# Antibody recognition of a DUF4476 domain-containing protein

The target is a DUF4476 domain-containing protein from Rotaria.

Target sequence: MNSMAFDSLVDSVNETGFSNDRVDIIKTTISAAGIVSPSQVAQLLDLIQFSDGKLEVAKWAFDYIHYYDRALYPSVVGKALPFSDAKAELNEHIRRY

Starting antibody Fv, numbered sequentially along each chain: VH: QVQLLESGGKLVKPGGSLRLSCAASGFTFSKSRMIWIRQAPGKGLEWISYIKHDGSYIIYADSLMGRFTISRDNAKNSLYLQMNSLRTEDTAVYYCARLGPIKIGGRYNIEALVHWGQGTLVTVSS VL: DIVMTQSPLSLPVTPGEPASISCRSSQSLLISYGVSYLEWYLQKPGQSPQLLIYLASNRASGVPDRFSGSGSGTDFTLKISRVEAEDAGVYYCMQTYHDLFTFGGGTKVEIK

Predicted starting complex, target first:
């Protein structure tokens, strides 16, 4: 996602009070942009309060990661997940690709 | 005005079952994560169960050993707790509570237990 | 599970004197940018609990400025600068870092 579109997304997320609505805005905007980086996903996860929402976005966003960046995803995005169970579920999701 | 009203608490025998209800009004129930919390007489607060706004994610305290089931009906603005194989240790006041935003805006989305019901008493005794 | 340990269990206080309550978590509650997912609740006699402090140090709406929260990571403190009669009750810390939402054991503040 280009830096201007990403900054606009972060601003929109920061104006949203419900964690679930933040998840929906992030997913919708990533889908519309068609591409996102592992670093951008990790930053967006920090704006989500609940672990299930972080994991939902982490799994969703993998479809929008450029093929050559996908090897970085477990290490870059996995750091933003709070527990080993969430990291393991992300790795299982990625393995299916 | 936000209201959470628990009901269904009563005296039951050990091994029995009971279903608690929580009627919600004054907020968008279908956007809120909900929690059951209990307090045994003279004791502290113990969370029991947690349910995501759409019911797609549910967690229970390990101490319940699979005996309780949380559910919600967003069309009826209602939260439920089905309690089975009741024990004397389950004697408590049961609260429903809403995780809701404390303020609008800011980098960290802050949801906290901003609304609590008055509680319903469950007594498990022979 | 994240275990929350409070001290003291009971705190008798003369009106107008300060009070200090400690809460310690078994794991760090720290998230990015130095923010800790730690909340304080007060349950007055015969009432449901109410939110006092969120993110370790922020007062909820309507909470008097004599209440202050501090700490980060694993060690947290709630202070009341000048205790009033209406402050009597049981104070609970609670972590929201993990979806399991564990409470501390509570600290009963009694007015002498």
């Amino acid at each position: 996602m280009n830096s201007m579109a990403f900054d606009s997304l972060v601003d929109s997320v920061n104006e949203t009070g419900f964690s679930n609505d933040r998840v929906d805005i992030i997913k919708t905007t990533i889908s519309a942009a068609g591409i996102v980086s592992p670093s951008q996903v990790a930053q967006l996860l920090d704006l989500i309060q609940f672990s299930d929402g972080k994991l939902e976005v982490a799994k969703w966003a993998f479809d929008y990661i450029h093929y050559y960046d996908r090897a970085l995803y477990p290490s870059v995005v996995g750091k933003a997940l709070p527990f080993s169970d969430a990291k393991a579920e992300l790795n299982e999701h990625i393995r299916r690709y | 005005q936000v209201q959470l009203l628990e009901s269904g608490g009563k005296l039951v025998k050990p091994g029995g079952s009971l279903r608690l209800s929580c009627a919600a009004s004054g907020f968008t129930f279908s956007k809120s994560r909900m929690i059951w919390i209990r307090q045994a007489p003279g004791k502290g607060l113990e969370w029991i169960s947690y349910i995501k706004h759409d019911g797609s994610y549910i967690i229970y305290a390990d101490s319940l050993m699979g005996r309780f089931t949380i559910s919600r009906d967003n069309a009826k603005n209602s939260l439920y707790l089905q309690m089975n194989s009741l024990r004397t240790e389950d004697t408590a006041v049961y609260y429903c509570a809403r995780l809701g935003p404390i303020k609008i805006g800011g980098r960290y989305n802050i949801e906290a237990l901003v609304h609590w019901g008055q509680g319903t008493l469950v007594t498990v005794s022979s | 599970d994240i275990v929350m340990t409070q001290s003291p269990l009971s705190l008798p206080v003369t009106p107008g004197e300060p009070a200090s309550i400690s809460c310690r978590s078994s794991q760090s509650l720290l998230i990015s940018y130095g923010v800790s997912y730690l909340e304080w609740y007060l349950q007055k006699p015969g009432q449901s609990p109410q939110l006092l402090i969120y993110l370790a140090s922020n007062r909820a709406s309507g909470v008097p400025d004599r209440f202050s929260g501090s700490g980060s990571g694993t060690d947290f403190t709630l202070k009341i600068s000048r205790v009033e009669a209406e402050d009597a009750g049981v104070y609970y810390c609670m972590q929201t870092y993990h979806d399991l939402f564990t409470f501390g054991g509570g600290t009963k503040v009694e007015i002498k």

All structures and binding outcomes here are predictions, with no measured affinities behind them.

1. It is through heavy Lys31→Gly, light Tyr97→Lys and light Asp99→Tyr that the starting binder is modified, and its predicted affinity falls sharply. Heavy position 31 gives up a salt bridge to target Asp21 and contact with Phe18, while light position 97 largely withdraws from target Pro82 and Phe83. Light Tyr99 reaches target Phe50, Ser51, Asp52 and Phe83, apparently without compensating.

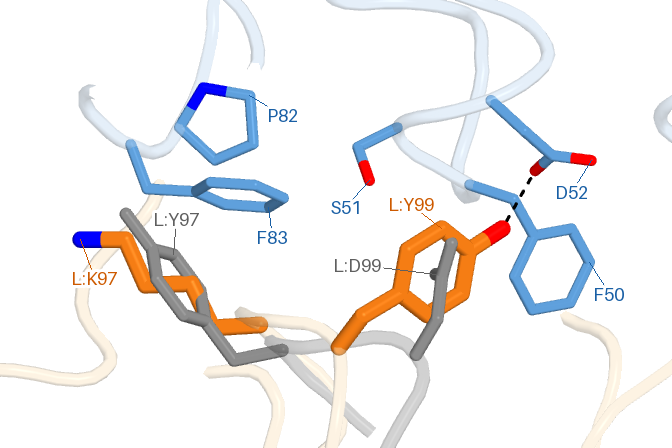
Light Asp99→Tyr and Tyr97→Lys near target Phe50, Asp52, Pro82 and Phe83, with old side chains gray, new ones orange and target residues blue. Only one of the repeated predictions is pictured each time, with dashes for its possible hydrogen bonds; the text goes by what most predictions agree on, which may be fewer bonds.

2. Versus the best design so far, still the starting one, heavy Pro101→Tyr with heavy Ile110→Phe is predicted to bind far worse. Heavy Tyr101 lies against target Gly17 and Phe18 as proline did, and heavy Phe110 meets target Gln49 more fully. The contacts do not explain the loss, though replacing a rigid proline may loosen CDR-H3.

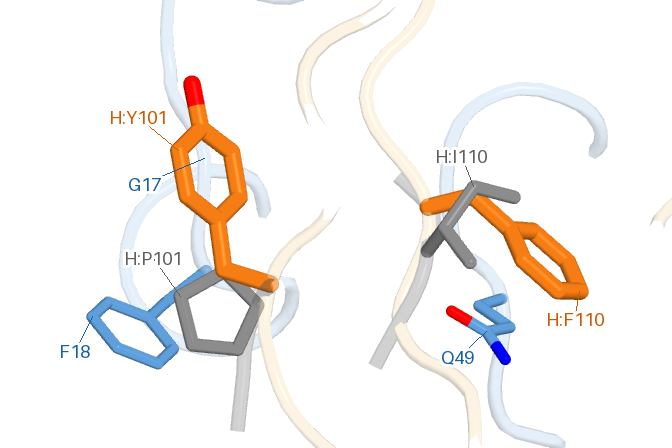
Heavy Pro101→Tyr and Ile110→Phe beside target Gly17, Phe18 and Gln49.

3. Carrying heavy Glu111→Ser and light His98→Gln, the binder forms a weaker predicted interaction than the best design so far. Serine keeps the contacts with target Gln49 and Phe50 but seems too short to retain glutamate's hydrogen bond to the target Ser19 backbone. Light Gln98 adds a bond to the target Pro82 backbone, while neighboring light Tyr97 leaves target Phe83.

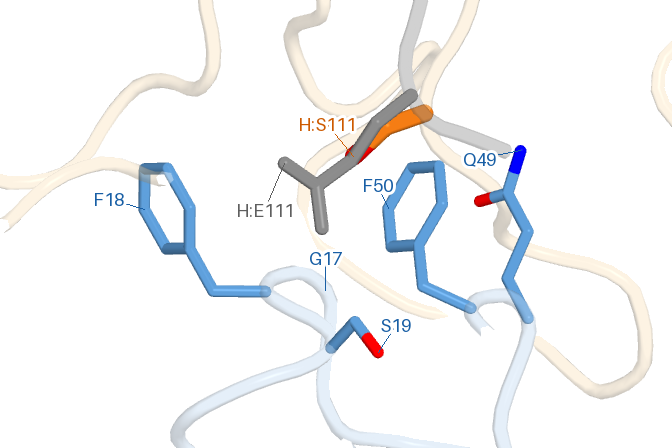
Heavy Glu111→Ser among target Ser19, Gln49 and Phe50.

4. With heavy Arg107→Tyr, light Tyr37→Lys and light Tyr97→Phe, predicted affinity drops steeply. The original residues touch target Arg22 and Leu47, Gln49, and Pro82 and Phe83, respectively. The mutant cannot be placed reliably on the target, so its contacts offer no explanation.

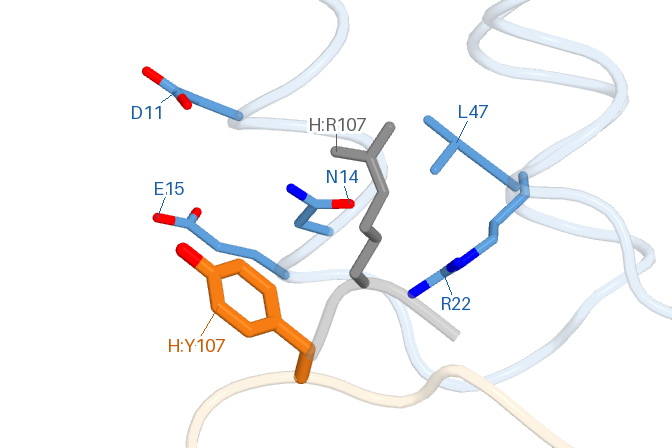
Heavy Arg107→Tyr near target Asn14, Arg22 and Leu47, with the mutant laid onto the earlier design's pose.

5. Against the best design so far, the mutant with heavy Arg33→Leu, light Ser32→Lys and light Tyr37→Gln is expected to bind worse. Leucine preserves contact with target Phe50 but cannot supply arginine's hydrogen bond to Asn20 or salt bridge to Asp52. Light Gln37 only grazes target Gln49, and heavy Gly106 loses its backbone bonds. A new salt bridge from light Lys32 to target Asp46 seems insufficient to offset these losses.

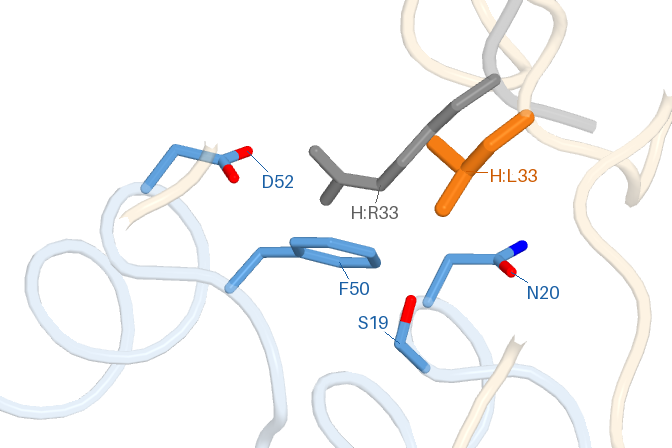
Heavy Arg33→Leu beside target Asn20, Phe50 and Asp52.

6. Carrying heavy Tyr50→Phe and heavy Arg107→His, the binder roughly matches the best design so far in predicted strength. Heavy position 50 is marginal to the interface with either ring. Heavy position 107 releases target Arg22 and Leu47, and heavy Gly106 loses its bonds, but light Tyr33 gains contacts with target Gln43, Asp46 and Leu47. This tip of CDR-H3 appears able to rearrange at little net cost.

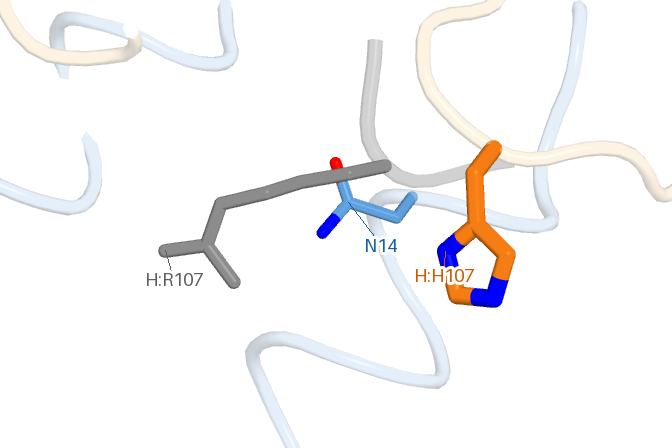
Heavy Arg107→His near target Asn14, with the old binder laid onto the new pose.

7. It is through heavy Arg33→Val and heavy Tyr108→Leu that the binder is next modified, and its computed affinity falls. Valine merely brushes target Asn20, abandoning Phe50 and the salt bridge to Asp52. Heavy position 108 makes only faint contacts before and after, which points toward the arginine, although heavy Gly106 also loses its backbone bonds.

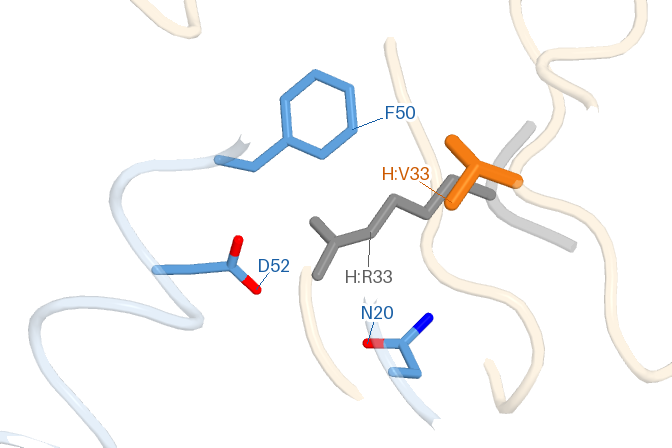
Heavy Arg33→Val facing target Asn20, Phe50 and Asp52.

8. Versus the best design so far, the combination of heavy Leu99→Val, heavy Glu111→Ala and light Asp99→Gln binds far worse in prediction. No dependable bound arrangement emerges. The original residues all lie around target Phe50 and Ser51, and alanine has no side-chain group to bond with the target Ser19 backbone, but the cause remains uncertain.

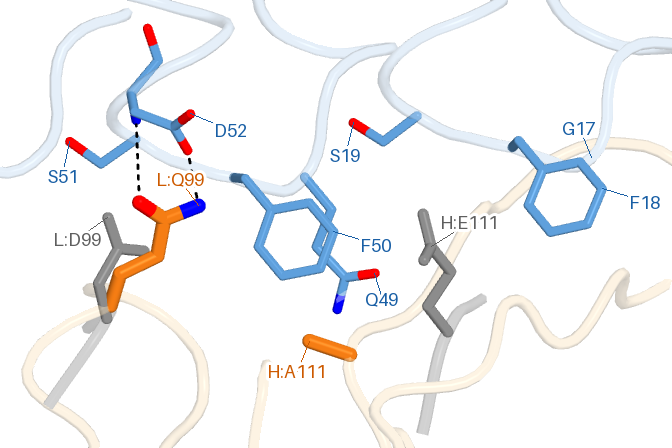
Light Asp99→Gln and heavy Glu111→Ala near target Ser19, Phe50 and Ser51.

9. Carrying heavy Arg33→Asn and light Ser32→Gly, the binder forms a much weaker modelled interaction. Asparagine retains the hydrogen bond to target Asn20 but neither reaches Phe50 nor pairs with Asp52, suggesting that arginine's length and charge matter beyond that one bond. Light Gly32 also forfeits a hydrogen bond to target Asp46, so the loss may be shared.

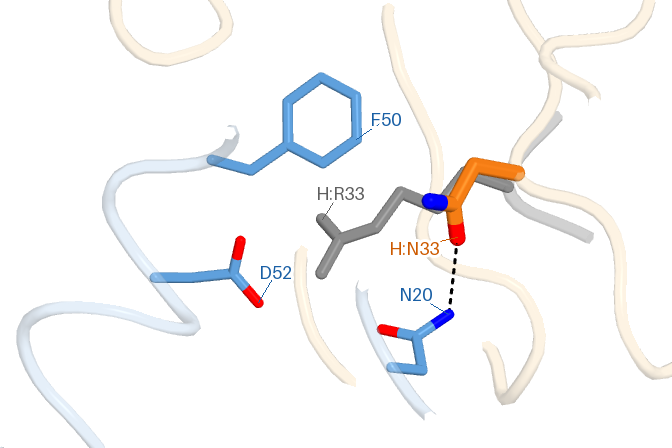
Heavy Arg33→Asn with target Asn20, Phe50 and Asp52.

10. With heavy His53→Asp, Tyr108→Ile and Asn109→Thr, predicted affinity declines sharply. Heavy Asp53 still hydrogen-bonds to target Asn20 but lacks the ring that rested against it, and brings negative charge toward an acidic surface. Heavy Thr109 touches only target Gly17, losing the bond to its backbone and contact with Ser19 and Arg22. Heavy Ile108 scarcely engages the target, and heavy Gly106 loses its bonds.

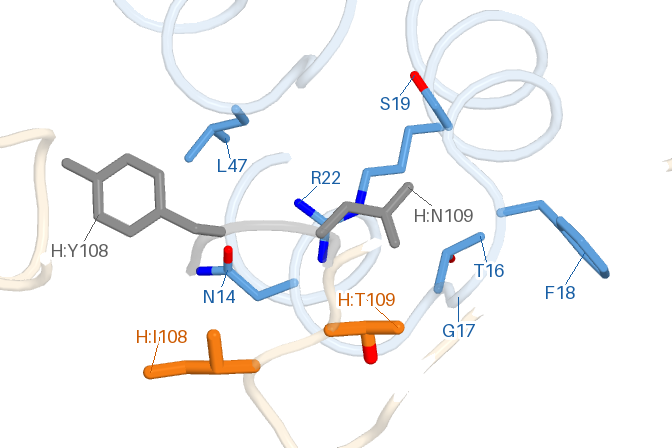
Heavy Asn109→Thr and Tyr108→Ile near target Asn14, Gly17, Ser19 and Arg22.

11. Versus the best design so far, heavy Tyr57→Gln, Arg107→Phe and Asn109→Asp together are predicted to bind about equally well. Heavy Gln57 keeps contact with target Asp52, heavy Phe107 moves to target Asn14 and Glu15, and heavy Asp109 nearly disengages. Heavy Tyr108 takes over the backbone bond to target Asn14 from heavy Gly106 and settles against target Glu15 and Thr16, plausibly balancing the losses.

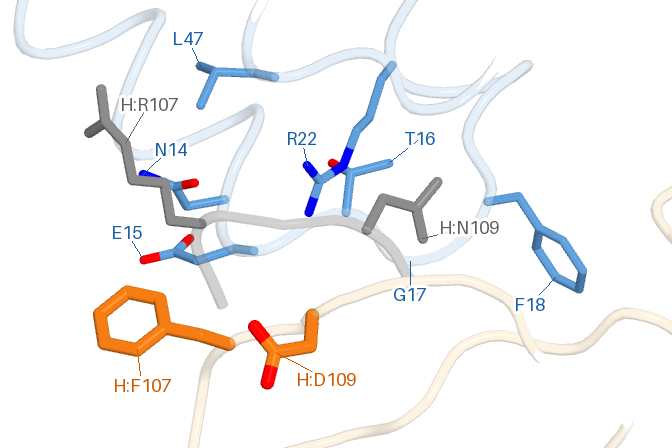
Heavy Asn109→Asp and Arg107→Phe near target Asn14, Glu15, Gly17 and Arg22.

12. Carrying heavy Arg33→Asn and light Asp99→Arg, the binder is expected to hold the target more weakly than the best design so far. Light Arg99 replaces a like-charge approach to target Asp52 with salt bridges to Asp52 and Asp85. However, heavy position 33 and heavy Lys52 both lose their bridges to target Asp52, and heavy Lys31 leaves target Phe18 and Asp21. A favorable local charge pair need not improve the whole interface.

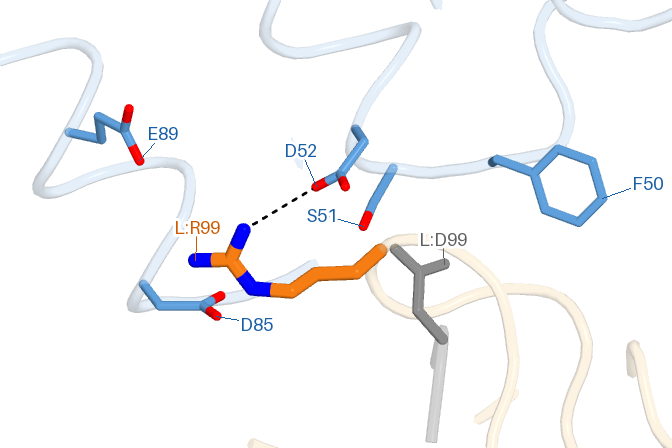
Light Asp99→Arg near target Ser51, Asp52 and Asp85.

13. It is through heavy Tyr57→Phe and heavy Gly106→Gln that the binder is modified, and its predicted affinity rises. Heavy Phe57 still rests against target Asp52, so the hydroxyl seems dispensable. Heavy Gln106 gives up glycine's backbone bonds to target Asn14 and Arg22, while heavy Tyr108 bonds to the target Asn14 backbone and covers Glu15 and Thr16. That shift may help, though it brought no net gain in mutant 11. Both edits are carried forward in the new best design so far.

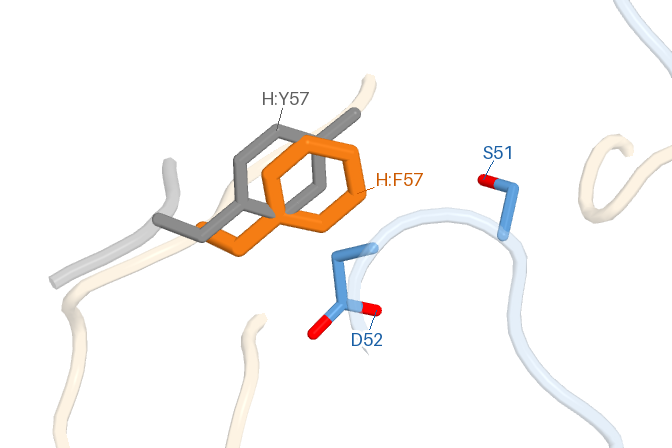
Heavy Tyr57→Phe beside target Ser51 and Asp52.

14. Versus that design, the mutant with heavy Asn109→Ala, heavy Glu111→Gln and light Tyr33→Gln is predicted to bind better. Heavy position 109 and light position 33, by now peripheral, make no lasting contact afterward. Heavy Gln111 preserves glutamate's hydrogen bonds with target Ser19 and Gln49 and its contact with Phe18 and Phe50. The contacts do not explain the gain, but shedding a negative charge near an acidic surface may contribute. All three edits are kept.

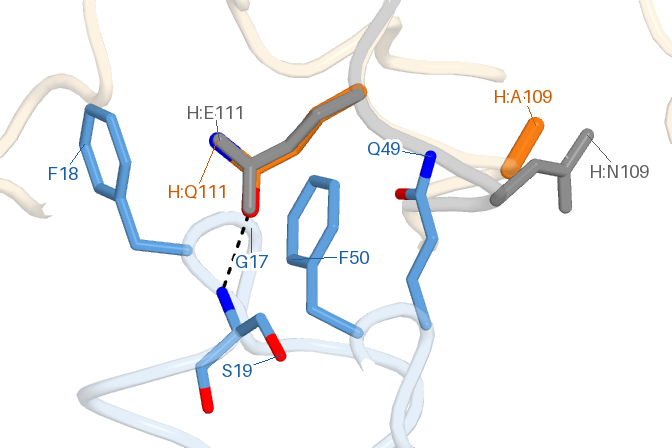
Heavy Glu111→Gln and Asn109→Ala near target Phe18, Ser19, Gln49 and Phe50.

15. Carrying heavy Tyr108→Thr and light Asp99→Tyr, the binder forms a far weaker predicted interaction than the best design so far. Threonine keeps the backbone bonds to target Asn14 and Arg22 but cannot cover Glu15 and Thr16 as the ring does. Light Tyr99 loses the hydrogen bond to target Ser51. Either loss could be responsible, and both edits are discarded.

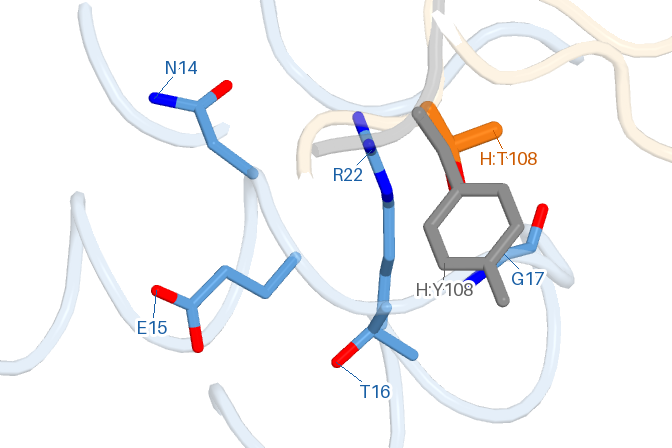
Heavy Tyr108→Thr along target Asn14, Glu15, Thr16, Gly17 and Arg22.

The best design overall is mutant 14, predicted to bind better than the start through heavy Tyr57→Phe, Gly106→Gln, Asn109→Ala and Glu111→Gln with light Tyr33→Gln.

Final sequence: VH: QVQLLESGGKLVKPGGSLRLSCAASGFTFSKSRMIWIRQAPGKGLEWISYIKHDGSFIIYADSLMGRFTISRDNAKNSLYLQMNSLRTEDTAVYYCARLGPIKIGQRYAIQALVHWGQGTLVTVSS VL: DIVMTQSPLSLPVTPGEPASISCRSSQSLLISQGVSYLEWYLQKPGQSPQLLIYLASNRASGVPDRFSGSGSGTDFTLKISRVEAEDAGVYYCMQTYHDLFTFGGGTKVEIK

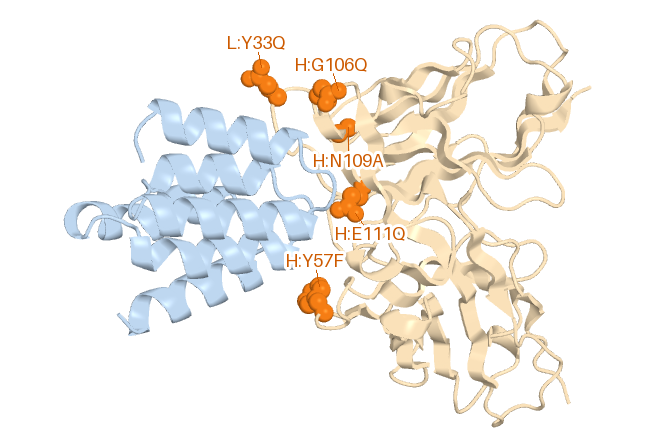
The final complex, with the target pale blue, the binder pale orange and side chains that differ from the start as orange spheres.

Because every mutant combines edits, preferences at single positions are inferences. The predictions favor positive side chains facing the target's helical aspartates: heavy Lys31 at Asp21, and heavy Arg33 and Lys52 at Asp52. Heavy Arg33 also touches target Phe50 and, with heavy His53, bonds to target Asn20. Every mutant replacing this arginine fares worse.

In CDR-H3, the predictions favor Pro101 against the target's Gly17–Phe18 loop, a broad ring at 108 over target Glu15 and Thr16, and a long polar residue at 111, glutamine in the best design, reaching the target Ser19 backbone. Heavy positions 57, 106, 107 and 109 appear more tolerant.

On the light chain, they favor keeping Tyr37 at target Gln49, Tyr97 and His98 at target Pro82 and Phe83, and the small Asp99 bonded to target Ser51 despite the like charge nearby. The changes to avoid are shortening heavy 33 or 111, removing the ring at heavy 108, enlarging light 99, and gaining a new salt bridge at the expense of established ones.